User: A lone tyrosine sits among the helices of the site I am studying, on a DUF1311 domain-containing protein from Undibacterium. The binder is a nanobody, numbered sequentially along its chain.

Target: MKKSLLFKYLATGIFALSASMSWAAQSAAVCTNTKDNAELMECLNEQINLRAAKLRKYLAAARKLEKMAGGTDKELVETQKIWTKYSDQHCEYVFRREPGTSRYRYSAECQIRMLDDRIYEIWVDYLAYYDERNPLLPNPKK

Starting binder: DVQLVESGGGLVQPGGSLRLSCAASESSFIFFSIAWYRQGPGEQRELVAVIFISSGTYYADSVKGRFTISRDNAKNMVYLLMSNLRPEDTAVYYCNRFFRGPWGQGTQVTVSS

Structure prediction before any mutation:
């Protein structure tokens, strides 16, 4: 029994490492074909704006569902305010801690990650359970 | 959504000073980092200064020591005090939430003798 448990943990550990490498490579694949820092800044701002618009769309749908049948969206609105403060403060620190010219890129990529994760959280917790066969909005990770 | 309106641009002589204002439409503004950008004639837009929600600041090397960004959360205002202005500071200046568009009309600053 002890040897079989140890073997399972070793196999799981190996697979987890492989998955981590694949995930990191995928998340770094925006704005890679820009010629200078000004073009990179505009590209990253556009990528963030697209995601911010998508988050607004998903939040609007979630707020509408929360208000159905005499409900309220007050808790969703409050958690979104807290999330906004957290994400800005976290990505601000990513910017401030970086001493080099890559600080804008790293902080913008931080914002992109925060937005993508938040869109998915809103979808999972508010939208996916409404109608499992026909959700109001698509899974943002597909 | 936060709407931001730039004002305070104008014509000034080299070595002069100007204060730009960025007015926010709602009090949730205190939860945002605000940036000033500029775009000169025939140039790409560049980051000038940032004021973070922590009230920490960042300045581009080209303006460090000459420009000061500040915020007044009670008035929902961000300011850019520009001192010792040079002809190369001539641009349309935009304020926005850091990393965000869409861009407003901006405010024109012209430094000319």
């Amino acid at each position: 029994m002890k040897k079989s448990l140890l073997f399972k943990y070793l196999a799981t550990g190996i697979f987890a490492l492989s998955a981590s490498m694949s995930w990191a490579a995928q998340s770094a694949a925006v704005c890679t074909n820009t010629k200078d820092n000004a073009e990179l800044m505009e590209c990253l701002n556009e990528q963030i704006n697209l995601r911010a618009a998508k988050l607004r769309k998903y939040l609007a749908a979630a707020r509408k569902l929360e208000k159905m049948a005499g409900g309220t969206d007050k808790e969703l609105v409050e958690t979104q305010k807290i999330w906004t403060k957290y994400s800005d403060q976290h990505c601000e620190y990513v910017f401030r801690r970086e001493p080099g010219t890559s600080r804008y890129r790293y902080s913008a990529e931080c914002q992109i990650r925060m937005l993508d994760d938040r869109i998915y959280e809103i979808w999972v917790d508010y939208l996916a359970y409404y109608d499992e066969r026909n959700p109001l909005l698509p899974n943002p990770k597909k | 959504d936060v709407q931001l309106v730039e004002s305070g641009g104008g014509l000034v002589q080299p070595g002069g000073s100007l204060r730009l204002s960025c007015a926010a439409s709602e009090s949730s503004f205190i939860f945002f980092s605000i940036a000033w950008y500029r775009q000169g004639p025939g140039e790409q837009r560049e980051l000038v200064a940032v004021i973070f929600i922590s009230s920490g600041t960042y300045y581009a090397d080209s303006v460090k020591g000459r420009f000061t960004i500040s915020r007044d959360n009670a008035k929902n205002m961000v300011y850019l005090l520009m001192s010792n202005l040079r002809p190369e500071d001539t641009a349309v200046y935009y304020c926005n939430r850091f990393f965000r568009g869409p861009w407003g009309q901006g405010t024109q600053v012209t430094v000319s003798s």

How do they meet?

Advisor: All structures and binding effects here are computed, with no experimental measurements behind them. That tyrosine, target Y104, lies against binder F98 and F99 in CDR3. CDR2 covers target E92 and F95, and binder R97 forms a salt bridge with target D88.

User: In the first round, is F to Y at position 52 beneficial for binding?

Advisor: No, it is predicted to be highly detrimental. Binder F52 in CDR2 rests against target E92, F95 and R96. The added hydroxyl may not fit there, though the variant has no reliable pose to show why.

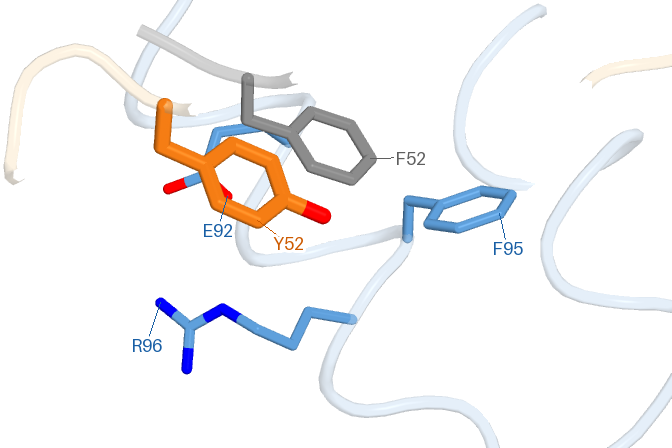
F to Y at position 52 near target E92, F95 and R96, with the old side chain gray, the new one orange and target residues blue. Here and below, any dashes link polar atoms that lie close in one sampled model; the description keeps to bonds found in a majority of the models.

User: Should S to R at position 54 with R to Q at position 97 bind worse than the best design so far?

Advisor: Yes, far worse by prediction. Binder S54 hydrogen-bonds to target E92, and R97 pairs with target D88. Glutamine cannot keep that salt bridge, but the placement is uncertain and either substitution could be responsible.

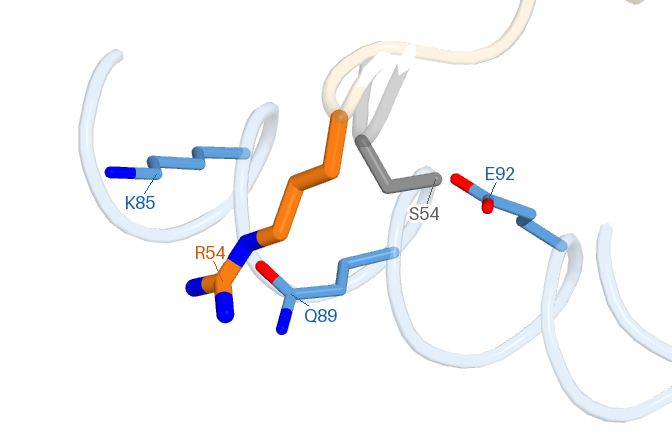
S to R at position 54, overlaid on the earlier pose, with target K85, Q89 and E92.

User: With F to L at position 52, Y to L at position 58 and F to Q at position 99, is the complex more or less stable?

Advisor: About equally stable in the model, so the starting design stays. The leucines touch less, with binder L52 losing target F95 and L58 losing target R103. Binder Q99 trades aromatic packing for hydrogen bonds to target S107, Q111 and the Y104 backbone, which may compensate.

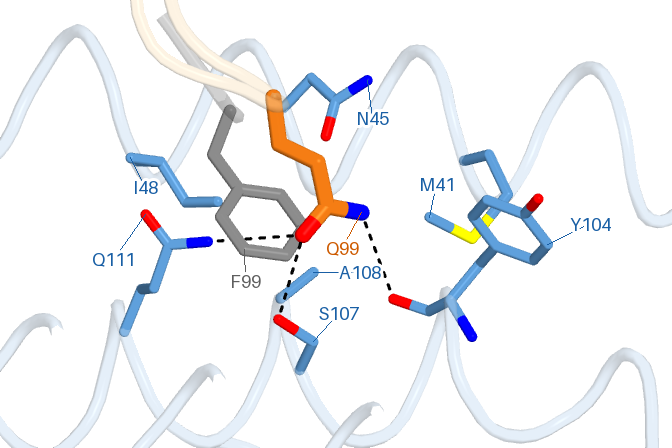
F to Q at position 99, with target Y104, S107 and Q111.

User: True or false: F to W at position 31, R to A at position 97 and R to T at position 100 boost affinity.

Advisor: False; predicted affinity drops sharply, and no dependable pose emerges. Binder F31 lies on target K85, while R100 only grazes the target. Alanine at 97 removes the salt bridge to target D88, a plausible but unisolated cause.

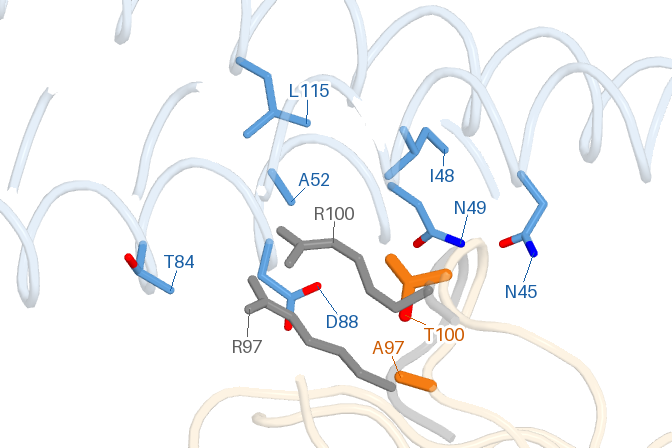
R to T at position 100 and R to A at position 97, with target I48, N49 and D88.

User: Assess whether S to M at position 54, F to H at position 99 and R to T at position 100 damage binding.

Advisor: They do; modelled binding suffers badly. Methionine lacks the hydroxyl that binder S54 offers target E92, and histidine may fill the F99 pocket around target I48 and A108 poorly. The new contacts are unresolved.

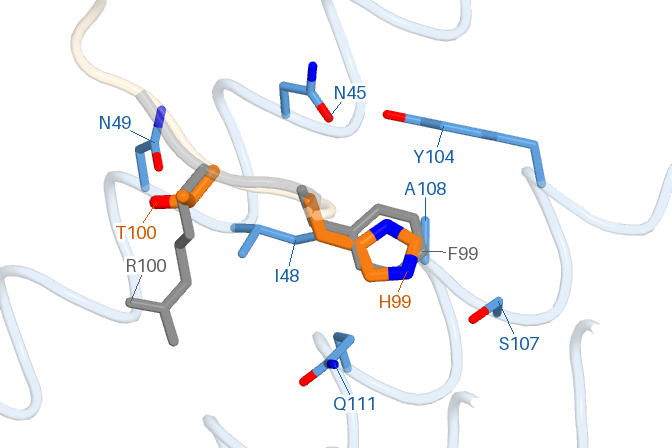
F to H at position 99 and R to T at position 100, overlaid on the earlier pose, with target I48, Y104 and A108.

User: Are Y to M at position 58, F to W at position 98 and F to L at position 99 beneficial?

Advisor: No, they are predicted to be detrimental. Three binder rings around target F95 and Y104 are reshaped at once. The fit may suffer, but the model cannot place the variant with confidence.

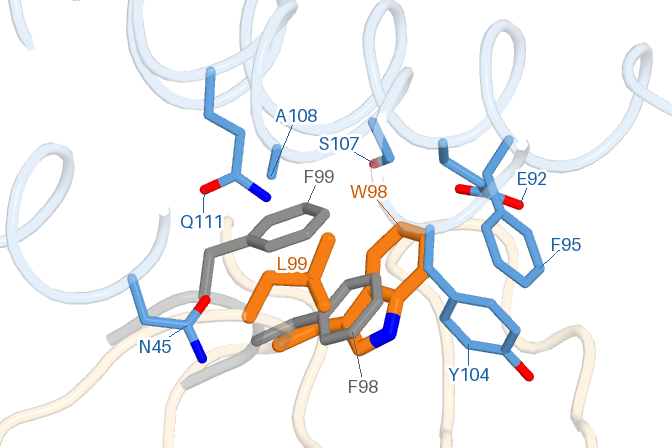
F to L at position 99 and F to W at position 98, with target F95 and Y104.

User: Should I to N at position 53, R to H at position 97 and F to M at position 98 bind worse?

Advisor: Yes, the prediction is worse, with no settled pose. Binder I53 lies against target D88 and Q89, and F98 against F95 and Y104. Histidine, short and mostly neutral, probably replaces R97 poorly, though the blame cannot be divided.

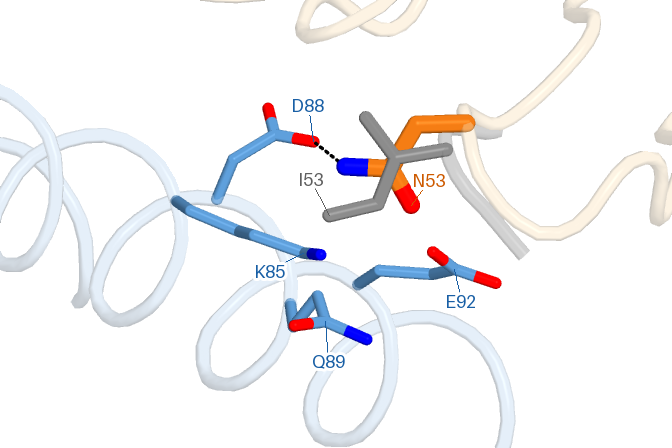
I to N at position 53, with target D88 and Q89.

User: How do S to A at position 33 and Y to N at position 58 affect stability?

Advisor: The complex is expected to be much less stable. Binder S33 loses a hydroxyl near target D88 and E92, and Y58 loses the ring lying on target F95 and R103. Without a trustworthy pose, either loss could matter.

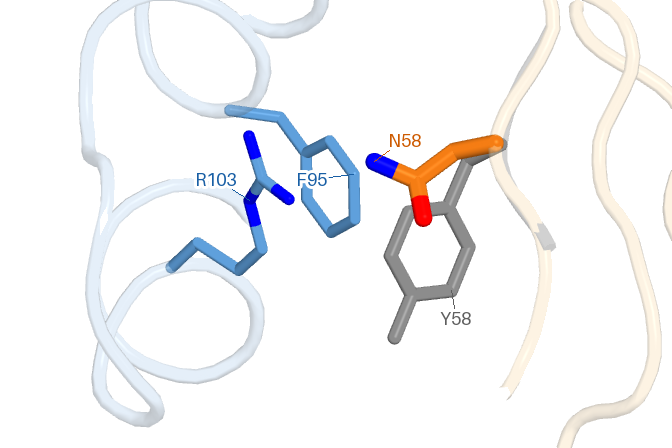
Y to N at position 58, overlaid on the earlier pose, with target F95 and R103.

User: True or false: F to L at position 31 boosts affinity.

Advisor: True, predicted affinity goes up, making this the best design so far. In CDR1, leucine gives up the packing on target K85 and only brushes D88. Elsewhere, binder S33 and Y37 gain hydrogen bonds to target E92 and Y104, and binder L47 reaches F95. The smaller side chain may let the nanobody settle differently.

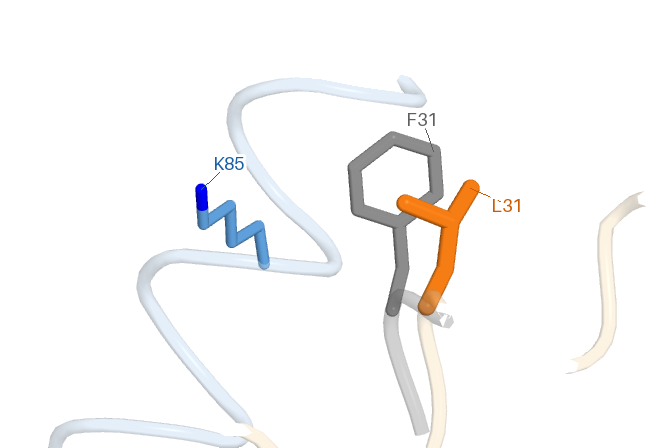
F to L at position 31, with target K85.

User: Building on that, do F to L at position 52, I to Y at position 53 and F to N at position 99 damage binding?

Advisor: They do, severely, in the prediction, and the pose is uncertain. Binder L52 appeared earlier in a neutral combination, so suspicion leans toward the bulky Y53 near target D88 or N99, perhaps too short for its pocket.

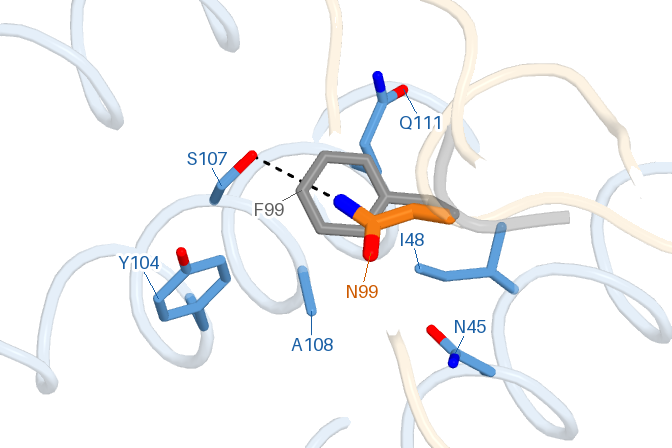
F to N at position 99, with target I48, Y104 and A108.

User: Is Y to D at position 58 beneficial?

Advisor: No, it is computed to be detrimental. Binder D58 still touches target F95, turns packing on R103 into a salt bridge, and hydrogen-bonds to Y104. However, binder Y37 loses target M41 and Y104, and S33 loses its bond to E92, which may outweigh those gains.

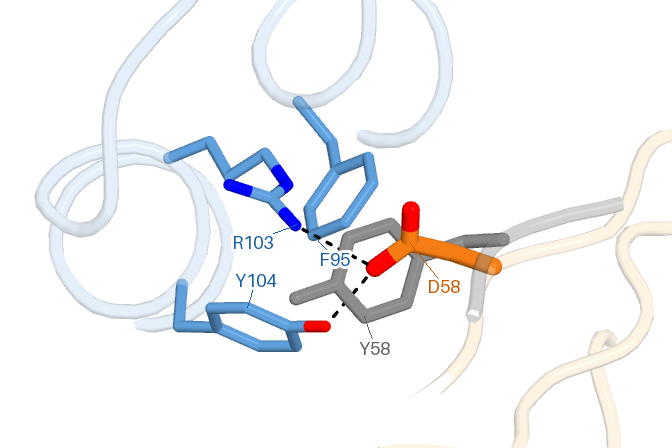
Y to D at position 58, with target F95, R103 and Y104.

User: Should S to N at position 33 bind worse?

Advisor: Yes, the model has it far worse. Binder S33 hydrogen-bonds to target E92, whereas asparagine bonds to D88 through backbone atoms. Binder Y37 and R45 also lose target M41. The larger side chain may shift the binder, though these contacts hardly explain so large a drop.

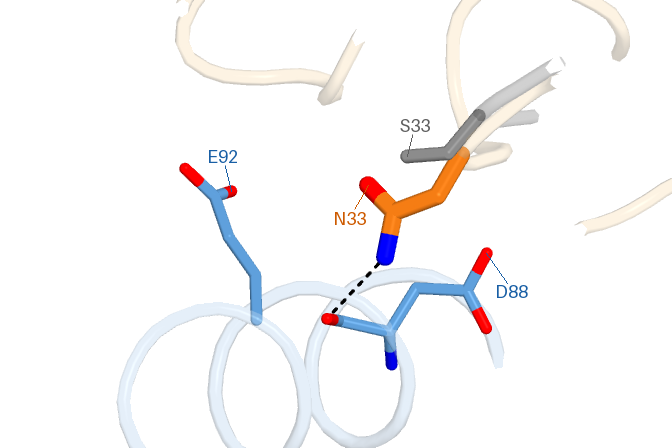
S to N at position 33, with target D88 and E92.

User: With F to S at position 52 and F to L at position 99, is the complex more or less stable?

Advisor: Much less stable, as predicted. Serine probably leaves a gap against target F95, and leucine offers less surface to the pocket by target Y104. No convincing pose separates the two effects.

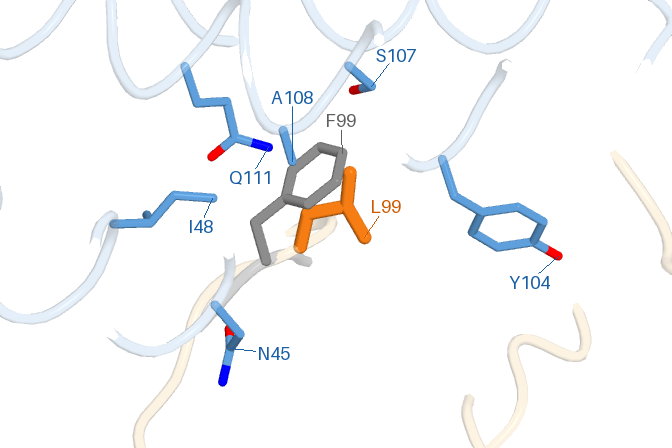
F to L at position 99, with target I48, Y104 and A108.

User: True or false: F to M at position 32, G to R at position 56 and R to Y at position 100 boost affinity.

Advisor: True, computed affinity rises, and this becomes the best design so far. Binder R100 sat near the like charge of target R56; tyrosine removes that repulsion, nestles against target I48, A52 and L115, and hydrogen-bonds to Q111. Where glycine had no steady contact, binder R56 forms a salt bridge with target E92, despite lying against the positive R96. Binder M32 firms up a faint contact with target T84. Any of the three may contribute.

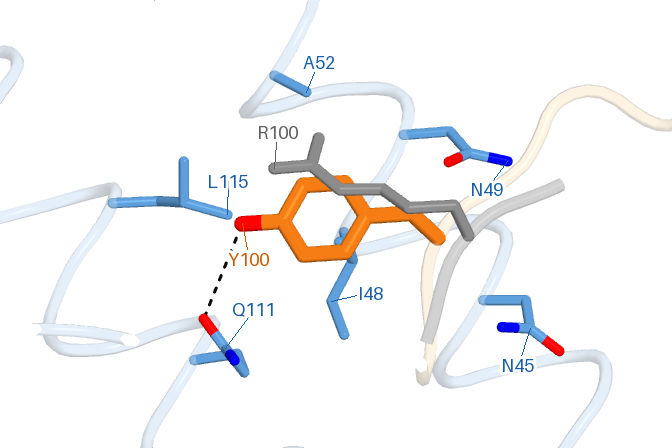
R to Y at position 100, with target I48, A52, Q111 and L115.

User: On that design, assess whether F to I at position 98, F to M at position 99 and G to E at position 101 damage binding.

Advisor: They do; predicted binding suffers greatly, leaving no clear pose. Binder F98 touches target F95, and the backbones of F99 and G101 hydrogen-bond to target N45 and N49. Replacing the flexible glycine could distort CDR3, but the other substitutions may matter too.

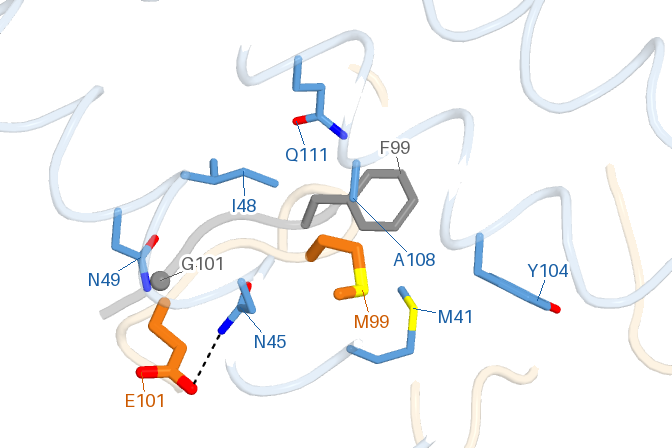
F to M at position 99 and G to E at position 101, with target N45, N49 and Y104.

User: Are Y to D at position 58 and F to L at position 98 beneficial?

Advisor: Yes, they are predicted to be beneficial, and both are kept. Binder D58 retains the tyrosine's contacts with target F95 and Y104 and adds a salt bridge to R103. Binder L98 lets go of target F95, while V50 reaches Y104. Since D58 alone hurt earlier, its value seems to depend on L98 or the intervening substitutions.

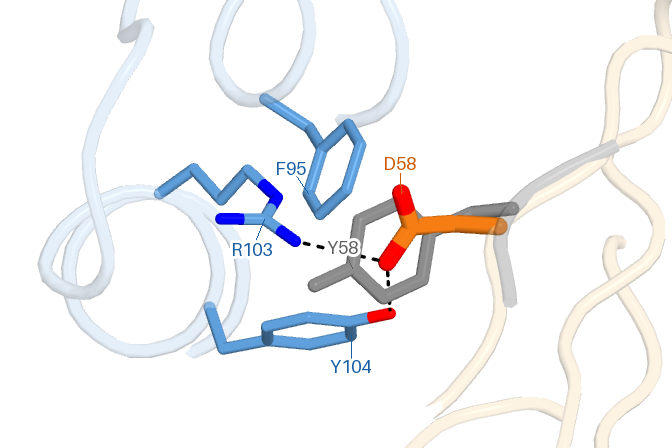
Y to D at position 58, with target F95, R103 and Y104.

User: Which design is best overall?

Advisor: This last one, carrying L31, M32, R56, D58, L98 and Y100. It is predicted to bind far better than the start, with a confidently modelled interface.

Final binder: DVQLVESGGGLVQPGGSLRLSCAASESSFILMSIAWYRQGPGEQRELVAVIFISSRTDYADSVKGRFTISRDNAKNMVYLLMSNLRPEDTAVYYCNRLFYGPWGQGTQVTVSS

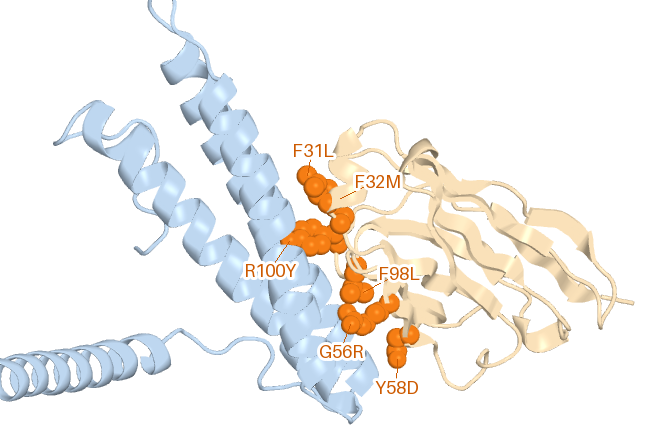
The whole final complex, with the target pale blue, the binder pale orange and the changed side chains as orange spheres.

User: What does this target want from a binder?

Advisor: The predictions favor aromatic side chains at binder positions 99 and 100, covering target I48, Y104, A108 and L115, and phenylalanine at 52 against target F95. Around these, they favor complementary charges: binder R97 for target D88, binder R56 for target E92 and, in the right background, binder D58 for target R103. Leucine suits binder position 31, and small residues remain at 33, 54 and 101.

The predictions argue against tyrosine at 52 and asparagine at 33, each harmful alone. Evidence from combinations also discourages replacing binder R97 or putting a positive charge near target R56. Position 99 tolerates glutamine in one combination, but every other variant altering it is predicted to bind worse.